Biochemist: The target is the lysozyme inhibitor LprI-like N-terminal domain-containing protein: MLKFCFKLIVLSSLFCSTWLYAQTDADQQDEYNQCVDQTIKEMQLESINNMVVHSCSEQAKKIYEEKIVALIDQIRTQSEEYKQPERYQDILKSQRLWKAYVDQECSNAGSYIGSPMYSYCPMQKYAERVKQLEEYVN

The starting minibinder is: MDKEKRERLEELQAQLLKIPMKKKPTEKELEKMKELMEEINEVIKDTNYEMYAIETDNGIILVYAKRKEQ

Structure prediction before any mutation:
């Protein structure tokens, strides 16, 4: 079962248990999962499909992007308050490197795994970045 | 949505998935995306959802979104 699911990370029931583990460990992805459940219910779809993945990934990513912007602004304010401007500049540098990595790696994921990853991969990376940046604010 | 509409919607979504996602789609690919989007919007018109095109770093995608007002 699992080895057949590896190949494409497809929507089929053949990979459900592995995929469901990723979804149930989704405290970092509550916005995405909530959107998926709501969309399937309200549009009366029989199951998740790539259009739902694209839709909810982009919606969640927008939310995470807004949180990232707010966290970086908090880091700027803290650095000014503590007279440590170099710390803010270091975070800005890591943000640029992180964004470049995400763009390239998620392009790889889309081309090697499949088109839903063009949206799903950046959303996951943005959720992870939110958690990283939260470690840097009080 | 009844069974006939759900089956039509799944067929249209499957056709859309055959269009490669890329930063610069061809004119034929853009025309097909527009055609499929219009057909999908006709199928789902009695729901609160519409399909929209949005630009991303990896190209144009079609997404479902709720209408903001009635």
């Amino acid at each position: 079962m699992l080895k057949f699911c590896f190949k494409l990370i497809v929507l089929s029931s053949l990979f459900c248990s592995t995929w469901l583990y990723a979804q149930t460990d989704a405290d970092q992805q509550d916005e995405y999962n909530q959107c998926v459940d709501q969309t399937i219910k309200e549009m009366q779809l029989e199951s998740i499909n790539n259009m739902v993945v694209h839709s909810c990934s982009e919606q969640a990513k927008k939310i995470y992007e807004e949180k990232i912007v707010a966290l970086i602004d908090q880091i700027r304010t803290q650095s000014e308050e503590y007279k440590q401007p170099e710390r803010y500049q270091d975070i800005l540098k890591s943000q640029r490197l992180w964004k470049a990595y995400v763009d390239q790696e998620c392009s790889n994921a889309g081309s090697y795994i499949g088109s839903p990853m063009y949206s799903y991969c950046p959303m996951q990376k943005y959720a992870e970045r939110v958690k990283q940046l939260e470690e840097y604010v009080n | 949505m009844d069974k006939e509409k759900r089956e039509r919607l799944e067929e249209l979504q499957a056709q859309l998935l055959k269009i490669p996602m890329k930063k610069k789609p061809t004119e034929k690919e853009l025309e097909k995306m527009k055609e499929l989007m219009e057909e999908i919007n006709e199928v789902i018109k009695d729901t609160n959802y519409e399909m929209y095109a949005i630009e991303t770093d990896n190209g144009i995608i079609l997404v479902y979104a709720k209408r903001k007002e009635q």

Structural biologist: All the structures and binding effects we discuss are computed predictions, not measurements.

Biochemist: In the first trial, what do Leu9Arg and Leu62Lys do to the binder's affinity?

Structural biologist: They are predicted to lower it, so the starting design stays. Leu9, in the binder's first helix, only grazes target Leu45, while Leu62, in its second strand, brushes target Met51 and His54. The variant has no reliable bound structure. Placing charges beside nonpolar target residues may be costly, but neither mutation is tested alone.

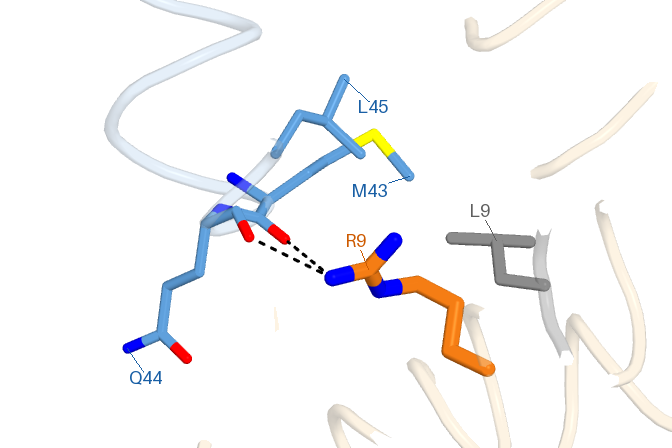
Leu9Arg near target Met43, Gln44 and Leu45, with the old side chain gray, the new one orange and the target's residues blue. Only one of the repeated predictions is pictured each time, with dashes for its possible hydrogen bonds; the text counts only contacts that most of the models share.

Biochemist: How does a binder with Met21Pro, Ile54Lys and Tyr64Phe compare with the starting design?

Structural biologist: It probably outperforms it, and all three mutations carry forward. In the binder's first strand, Ile54 rests against target Glu58, whereas Lys54 forms a salt bridge with it, a plausibly better match for an acid. Pro21 keeps the loop's contact with target Tyr118. Phe64, in the second strand, retains the tyrosine's packing against target Met43 and Met51 and its backbone hydrogen bond to target Ser55. Binder Arg6 and Gln13 also gain contacts with target Glu46 and Asn49, respectively, so the credit is hard to assign.

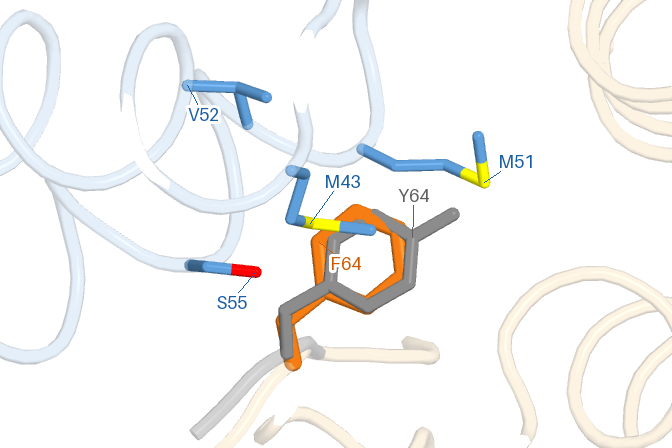
Tyr64Phe with target Met43, Met51, Val52 and Ser55.

Biochemist: Tell me what Met1Tyr and Phe64Leu do to the interaction.

Structural biologist: They are expected to loosen it greatly and are dropped. Binder Met1 touches target Met43 and makes a backbone hydrogen bond to target Gln44, while Phe64 lies against the target's methionines. Leucine may cover that nonpolar patch less well than a ring, but the variant cannot be placed reliably, and Met1Tyr could also contribute.

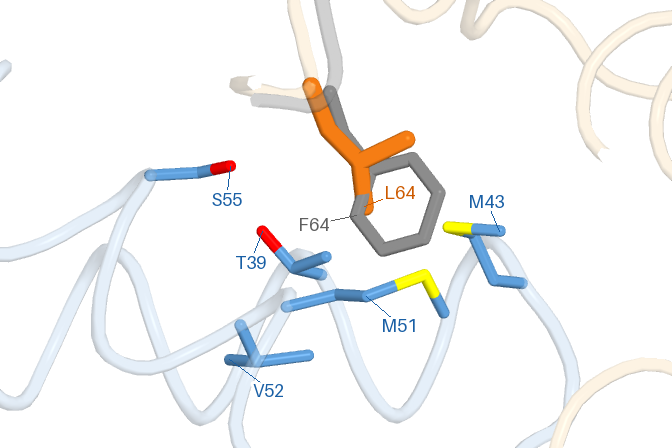
Phe64Leu with target Met43, Met51, Val52 and Ser55.

Biochemist: What do Thr47Ser and Asn58Tyr do to affinity?

Structural biologist: They raise predicted affinity, and both are kept. Both sit in binder loops, but position 47 has no consistent target contact before or after. Asn58 touches target Tyr118 and hydrogen-bonds to its backbone. Tyr58 instead hydrogen-bonds to target Glu58 and spreads against target Glu58, Tyr118, Ser119 and Pro122. That broader fit seems the likelier cause, though it is not isolated.

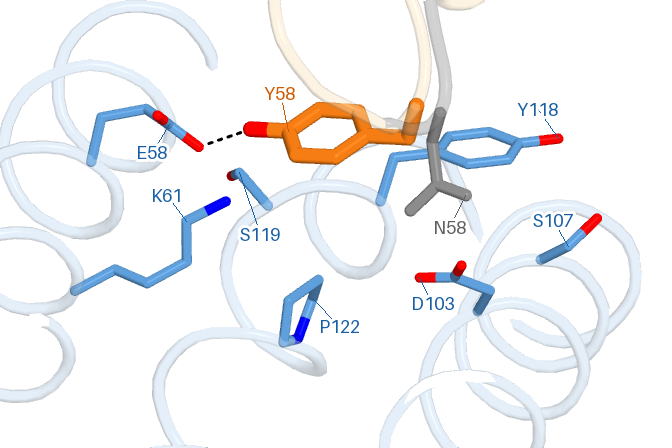
Asn58Tyr with target Glu58, Tyr118, Ser119 and Pro122.

Biochemist: Evaluate Arg6Lys with Pro21Met against the best design so far.

Structural biologist: The pair probably underperforms it and is set aside. In the binder's first helix, Lys6 preserves arginine's salt bridge with target Glu46 and adds a hydrogen bond to the backbone of target Gln44. Met21 touches target Tyr118, as proline does. These contacts do not explain the decline.

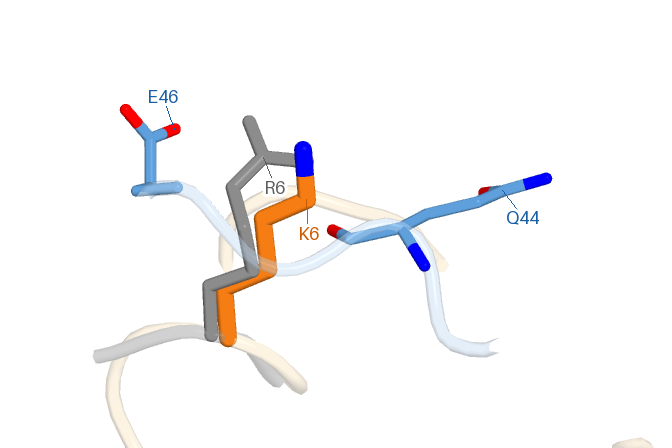
Arg6Lys with target Gln44 and Glu46.

Biochemist: Say what Pro20Phe, Tyr58Trp and Lys66Gln do to the interaction.

Structural biologist: They loosen it sharply in the prediction, so none is kept. Binder Pro20, in a loop, skims target Ser115 and Tyr118, Tyr58 hydrogen-bonds to target Glu58, and second-strand Lys66 pairs with target Glu42. The mutations add bulk while removing a hydroxyl and a positive charge. Any of that could matter, and there is no dependable complex to inspect.

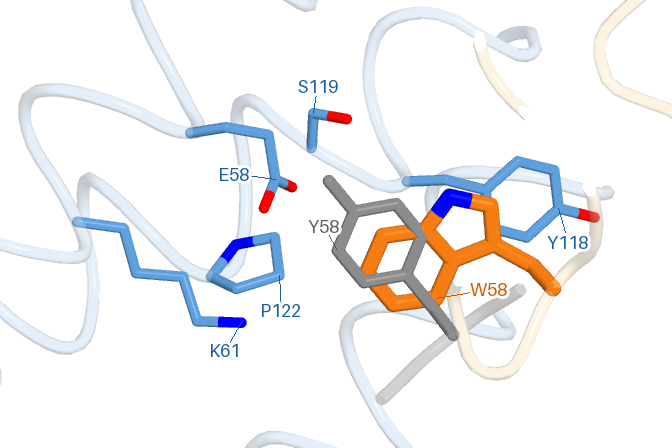
Tyr58Trp with target Glu58, Tyr118, Ser119 and Pro122.

Biochemist: What happens to affinity with Gln13Met, Phe64Leu and Lys66Pro?

Structural biologist: Computed affinity falls, and the mutations are dropped. Binder Leu64 keeps the backbone hydrogen bond to target Ser55 but loses the ring's packing against target Met43, Met51 and Ser55. Pro66 gives up the salt bridge to target Glu42 and only brushes target Gln59. In the first helix, Met13 trades target Asn49 for Leu45 while staying against target Met51. The losses along the strand are plausible causes.

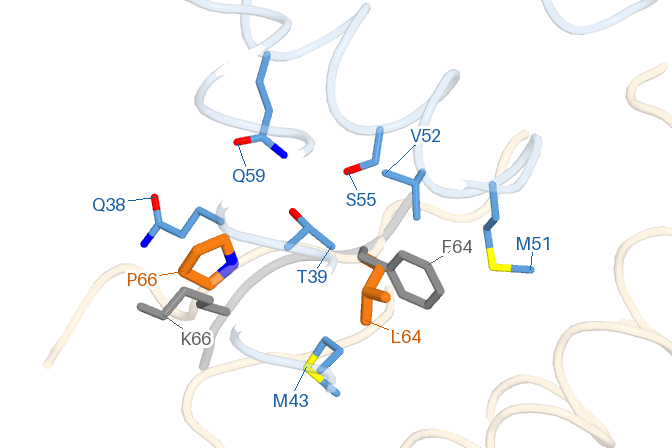
Phe64Leu and Lys66Pro with target Met43, Met51, Ser55 and Gln59.

Biochemist: How does Tyr58Trp alone compare with the best design so far?

Structural biologist: It probably underperforms by a wide margin, so tyrosine stays. Tryptophan still touches target Tyr118 and Ser119, reaches target His54 and hydrogen-bonds to the backbone of Tyr118. However, it loses target Glu58 and Pro122. I infer that tyrosine's shape and hydroxyl suit this site in a way a larger aromatic ring does not.

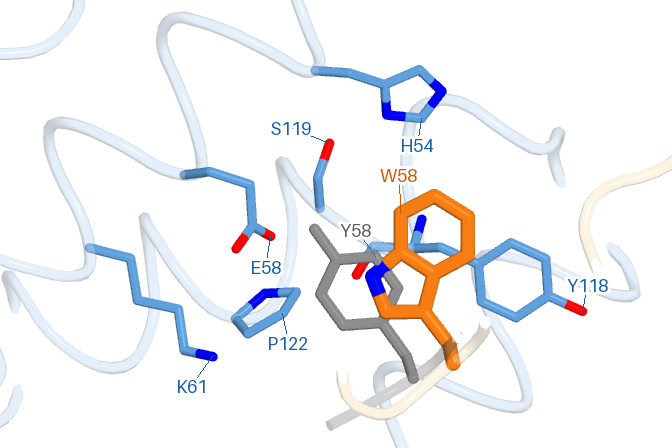
Tyr58Trp with target His54, Glu58, Tyr118, Ser119 and Pro122.

Biochemist: What do Ile44Pro and Phe64Tyr do to the interaction?

Structural biologist: They are predicted to loosen it severely and are discarded. Ile44, in the binder's second helix, joins Phe64 against target Met43, and the variant has no trustworthy bound arrangement. Because the starting design accommodates Tyr64, I suspect proline, which lacks the backbone amide hydrogen that a helix uses. The added hydroxyl may carry a cost too.

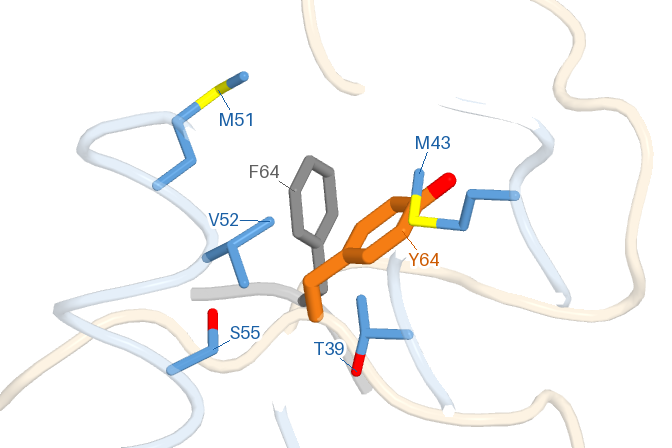
Phe64Tyr, overlaid on the earlier design's pose, with target Met43, Met51 and Ser55.

Biochemist: What does Phe64Arg do to affinity?

Structural biologist: It greatly lowers predicted affinity, so phenylalanine stays. The ring lies against target Met43, Met51 and Ser55, whereas the arginine variant cannot be positioned with confidence. Flexible methionine side chains mold well around aromatic rings. Arginine would presumably have to shed water there without an acidic partner to compensate.

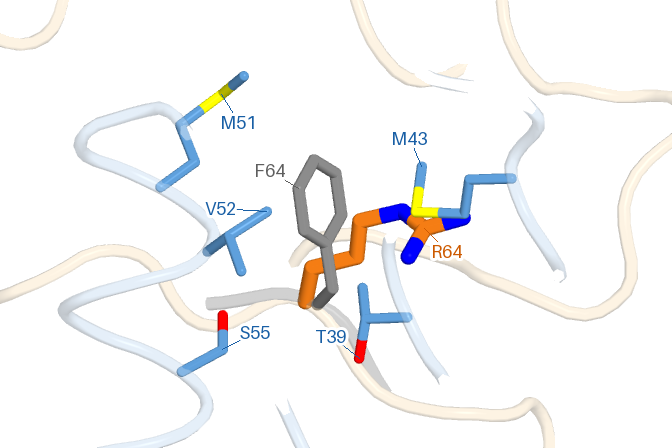
Phe64Arg, superimposed on the earlier design's pose, with target Met43, Met51 and Val52.

Biochemist: Weigh Tyr58Asp against the best design so far.

Structural biologist: It probably falls far short and is not kept. Aspartate lacks the ring that spans target Tyr118, Ser119 and Pro122, and it would bring negative charge near target Glu58. Lost packing and repulsion are reasonable explanations, though no reliable complex is available to support them.

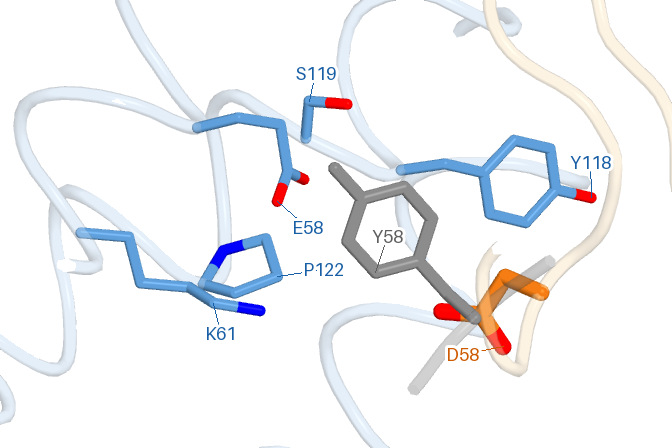
Tyr58Asp with target Glu58, Lys61, Tyr118 and Pro122.

Biochemist: Tell me how Pro20Tyr and Phe64Met affect the interaction.

Structural biologist: The modelled interaction is much looser, and both are dropped. Binder Pro20 only grazes target Ser115 and Tyr118, but its rigidity may help shape the loop. Methionine at 64 remains nonpolar, yet offers the target's methionines no flat ring. The new contacts are uncertain, and either mutation could be responsible.

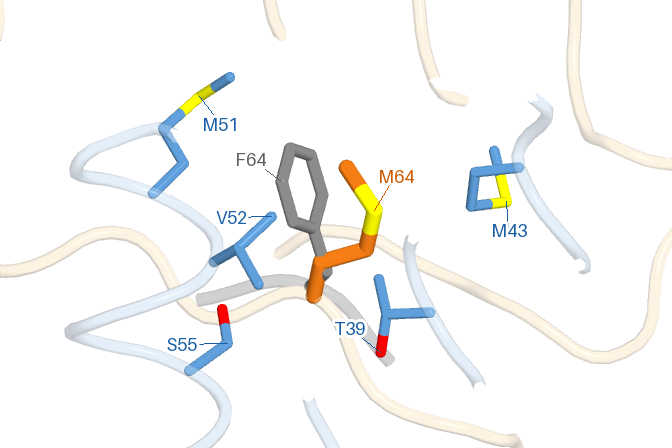
Phe64Met with target Met43, Met51, Val52 and Ser55.

Biochemist: What do Leu16Ile and Tyr58Lys do to affinity?

Structural biologist: They are expected to lower it steeply, so neither carries forward. Binder Leu16, in the first helix, leans on target Met51, and isoleucine's branching near the backbone may fit less well. Lys58 could in principle pair with target Glu58, but no convincing bound structure emerges. Charge may be a poor substitute for tyrosine's ring, although this trial cannot separate the mutations.

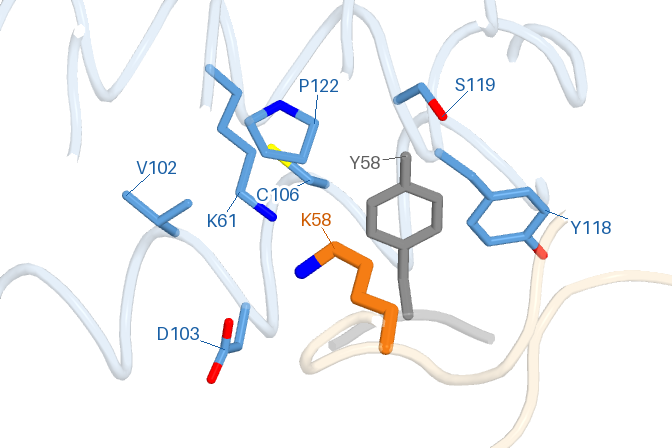
Tyr58Lys with target Lys61, Asp103, Tyr118 and Pro122.

Biochemist: Evaluate Gln13Met with Tyr49Phe against the best design so far.

Structural biologist: The variant probably underperforms it and is set aside. In the binder's first strand, Phe49 keeps tyrosine's packing against target Thr39, Glu42 and Met43 but loses the hydrogen bond to Glu42. Met13 adds target Leu45 to its neighbors, while binder Tyr58 slips away from target Pro122. The missing hydroxyl is a candidate cause, but so is Gln13Met, which also appears in an earlier unfavorable combination.

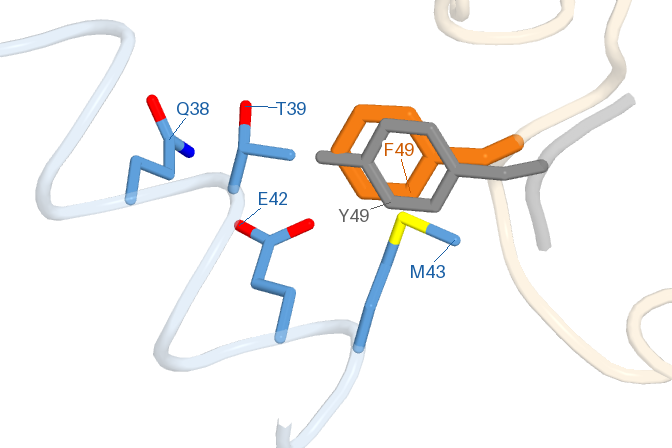
Tyr49Phe with target Gln38, Thr39, Glu42 and Met43.

Biochemist: Say what Leu17Glu and Pro21Ile do to the interaction.

Structural biologist: They are predicted to tighten it, and both carry forward. Leu17, in the binder's first helix, simply rests against target Asn50. Glu17 keeps that contact and adds a hydrogen bond, as a carboxylate readily does with an amide. Ile21 continues to touch target Tyr118. Better polar matching may explain the gain, though the loop mutation could share the credit.

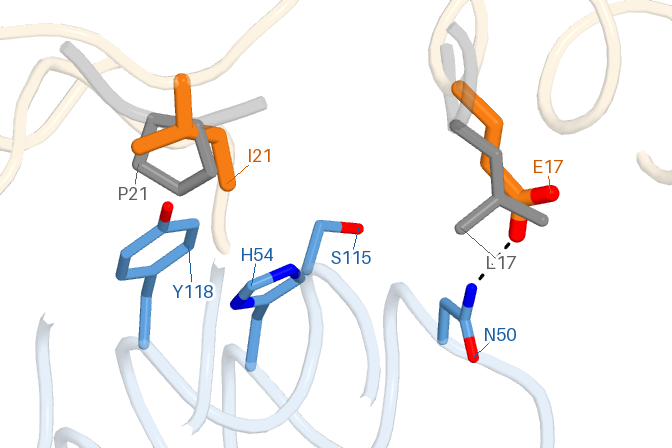
Pro21Ile and Leu17Glu with target Asn50, His54, Ser115 and Tyr118.

Biochemist: What does Met51Ala in the binder do to affinity?

Structural biologist: It raises computed affinity and is kept. The binder's Met51, in the first strand, presses against the target's own Met51, which alanine hardly reaches. Binder Leu62 now settles against that target methionine, and Phe64 shifts some packing from target Ser55 to Val52. The smaller side chain may give its neighbors room to fit better.

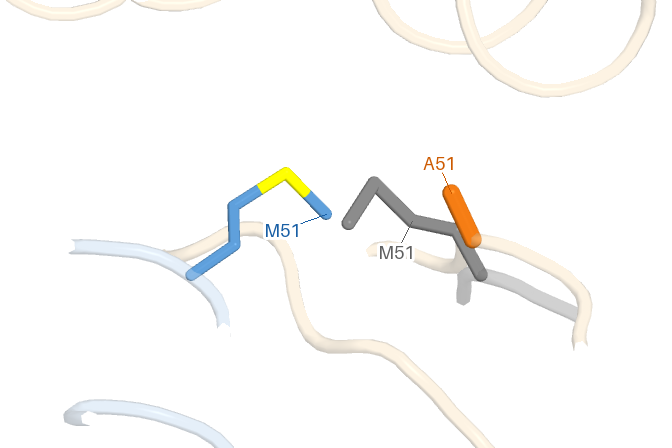
Binder Met51Ala beside the target's Met51.

Biochemist: How do Leu16Tyr and Ala51Tyr fare against the best design so far?

Structural biologist: They probably underperform it badly and are dropped. Both tyrosines contact target Met51, which Leu16 already does and Ala51 scarcely does. Meanwhile, binder Glu17 loses its hydrogen bonds to target Asn50 and Ser115, and binder Tyr49 loses target Thr39. I infer that crowding around the methionine disturbs the surrounding interface.

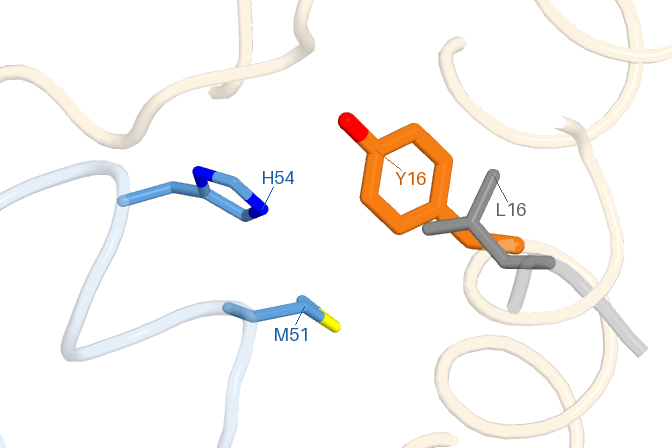
Leu16Tyr with target Met51 and His54.

Biochemist: What do Met1Leu, Gln13Trp and Ile61Gln do to the interaction?

Structural biologist: They loosen the predicted interaction greatly, so none is kept. Binder Leu1 preserves the backbone hydrogen bond to target Gln44, and Trp13 adds contact with target Leu45. In the second strand, Gln61 gains a hydrogen bond to target His54 but loses isoleucine's packing against target Glu58. Bulk at 13 or polarity at 61 may be costly, but the contacts do not settle it.

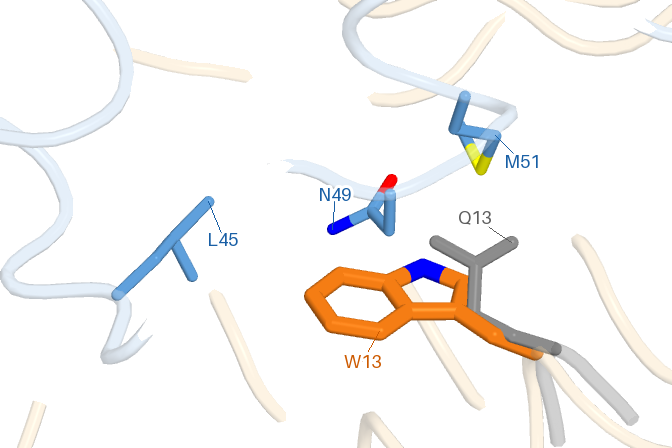
Gln13Trp with target Leu45, Asn49 and Met51.

Biochemist: What does Tyr49Ala do to affinity?

Structural biologist: It lowers predicted affinity drastically, so tyrosine stays. Alanine removes both the ring lying against target Thr39, Glu42 and Met43 and the hydroxyl available to Glu42, and the variant has no well-defined placement. As a lone mutation, it suggests that this side chain is an anchor.

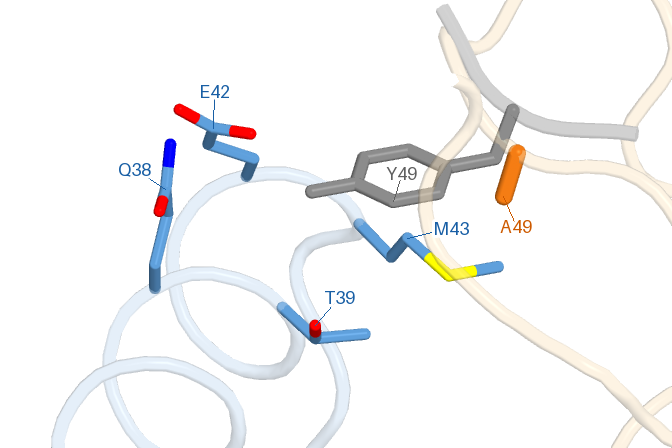
Tyr49Ala, overlaid on the earlier design's pose, with target Thr39, Glu42 and Met43.

Biochemist: Which design is best overall?

Structural biologist: The one carrying Leu17Glu, Met21Ile, Thr47Ser, Met51Ala, Ile54Lys, Asn58Tyr and Tyr64Phe. It is predicted to be far better than the start, with a confidently modelled interface.

Its sequence is: MDKEKRERLEELQAQLEKIPIKKKPTEKELEKMKELMEEINEVIKDSNYEAYAKETDYGIILVFAKRKEQ

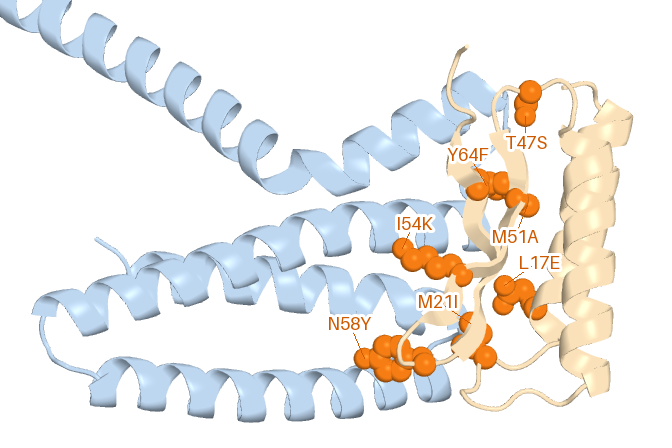
The whole final complex, with the target pale blue, the binder pale orange and side chains that differ from the start as orange spheres.

Biochemist: What does this target want from a binder?

Structural biologist: The predictions most clearly favor aromatic anchors at binder positions 49, 58 and 64. Phe64 covers target Met43, Met51 and Val52, while Tyr49 combines packing with a hydrogen bond to target Glu42. Tyr58 is strongly preferred to tryptophan or aspartate. In the final model it lies against target Asp103, Cys106, Ser107 and Tyr118, so its earlier hydrogen bond to target Glu58 may not be essential.

They also favor a small residue at binder position 51, with Leu16 and Leu62 against target Met51. With less direct evidence, they favor nonpolar side chains at binder positions 21, 44 and 61, Glu17 for target Asn50 and Ser115, and positive charges at 6, 54 and 66 for target Glu46, Glu58 and Glu42, respectively. They argue against removing the anchoring rings, putting charge or extra bulk against the target's methionines and, more tentatively, introducing proline into the binder's helices or strands.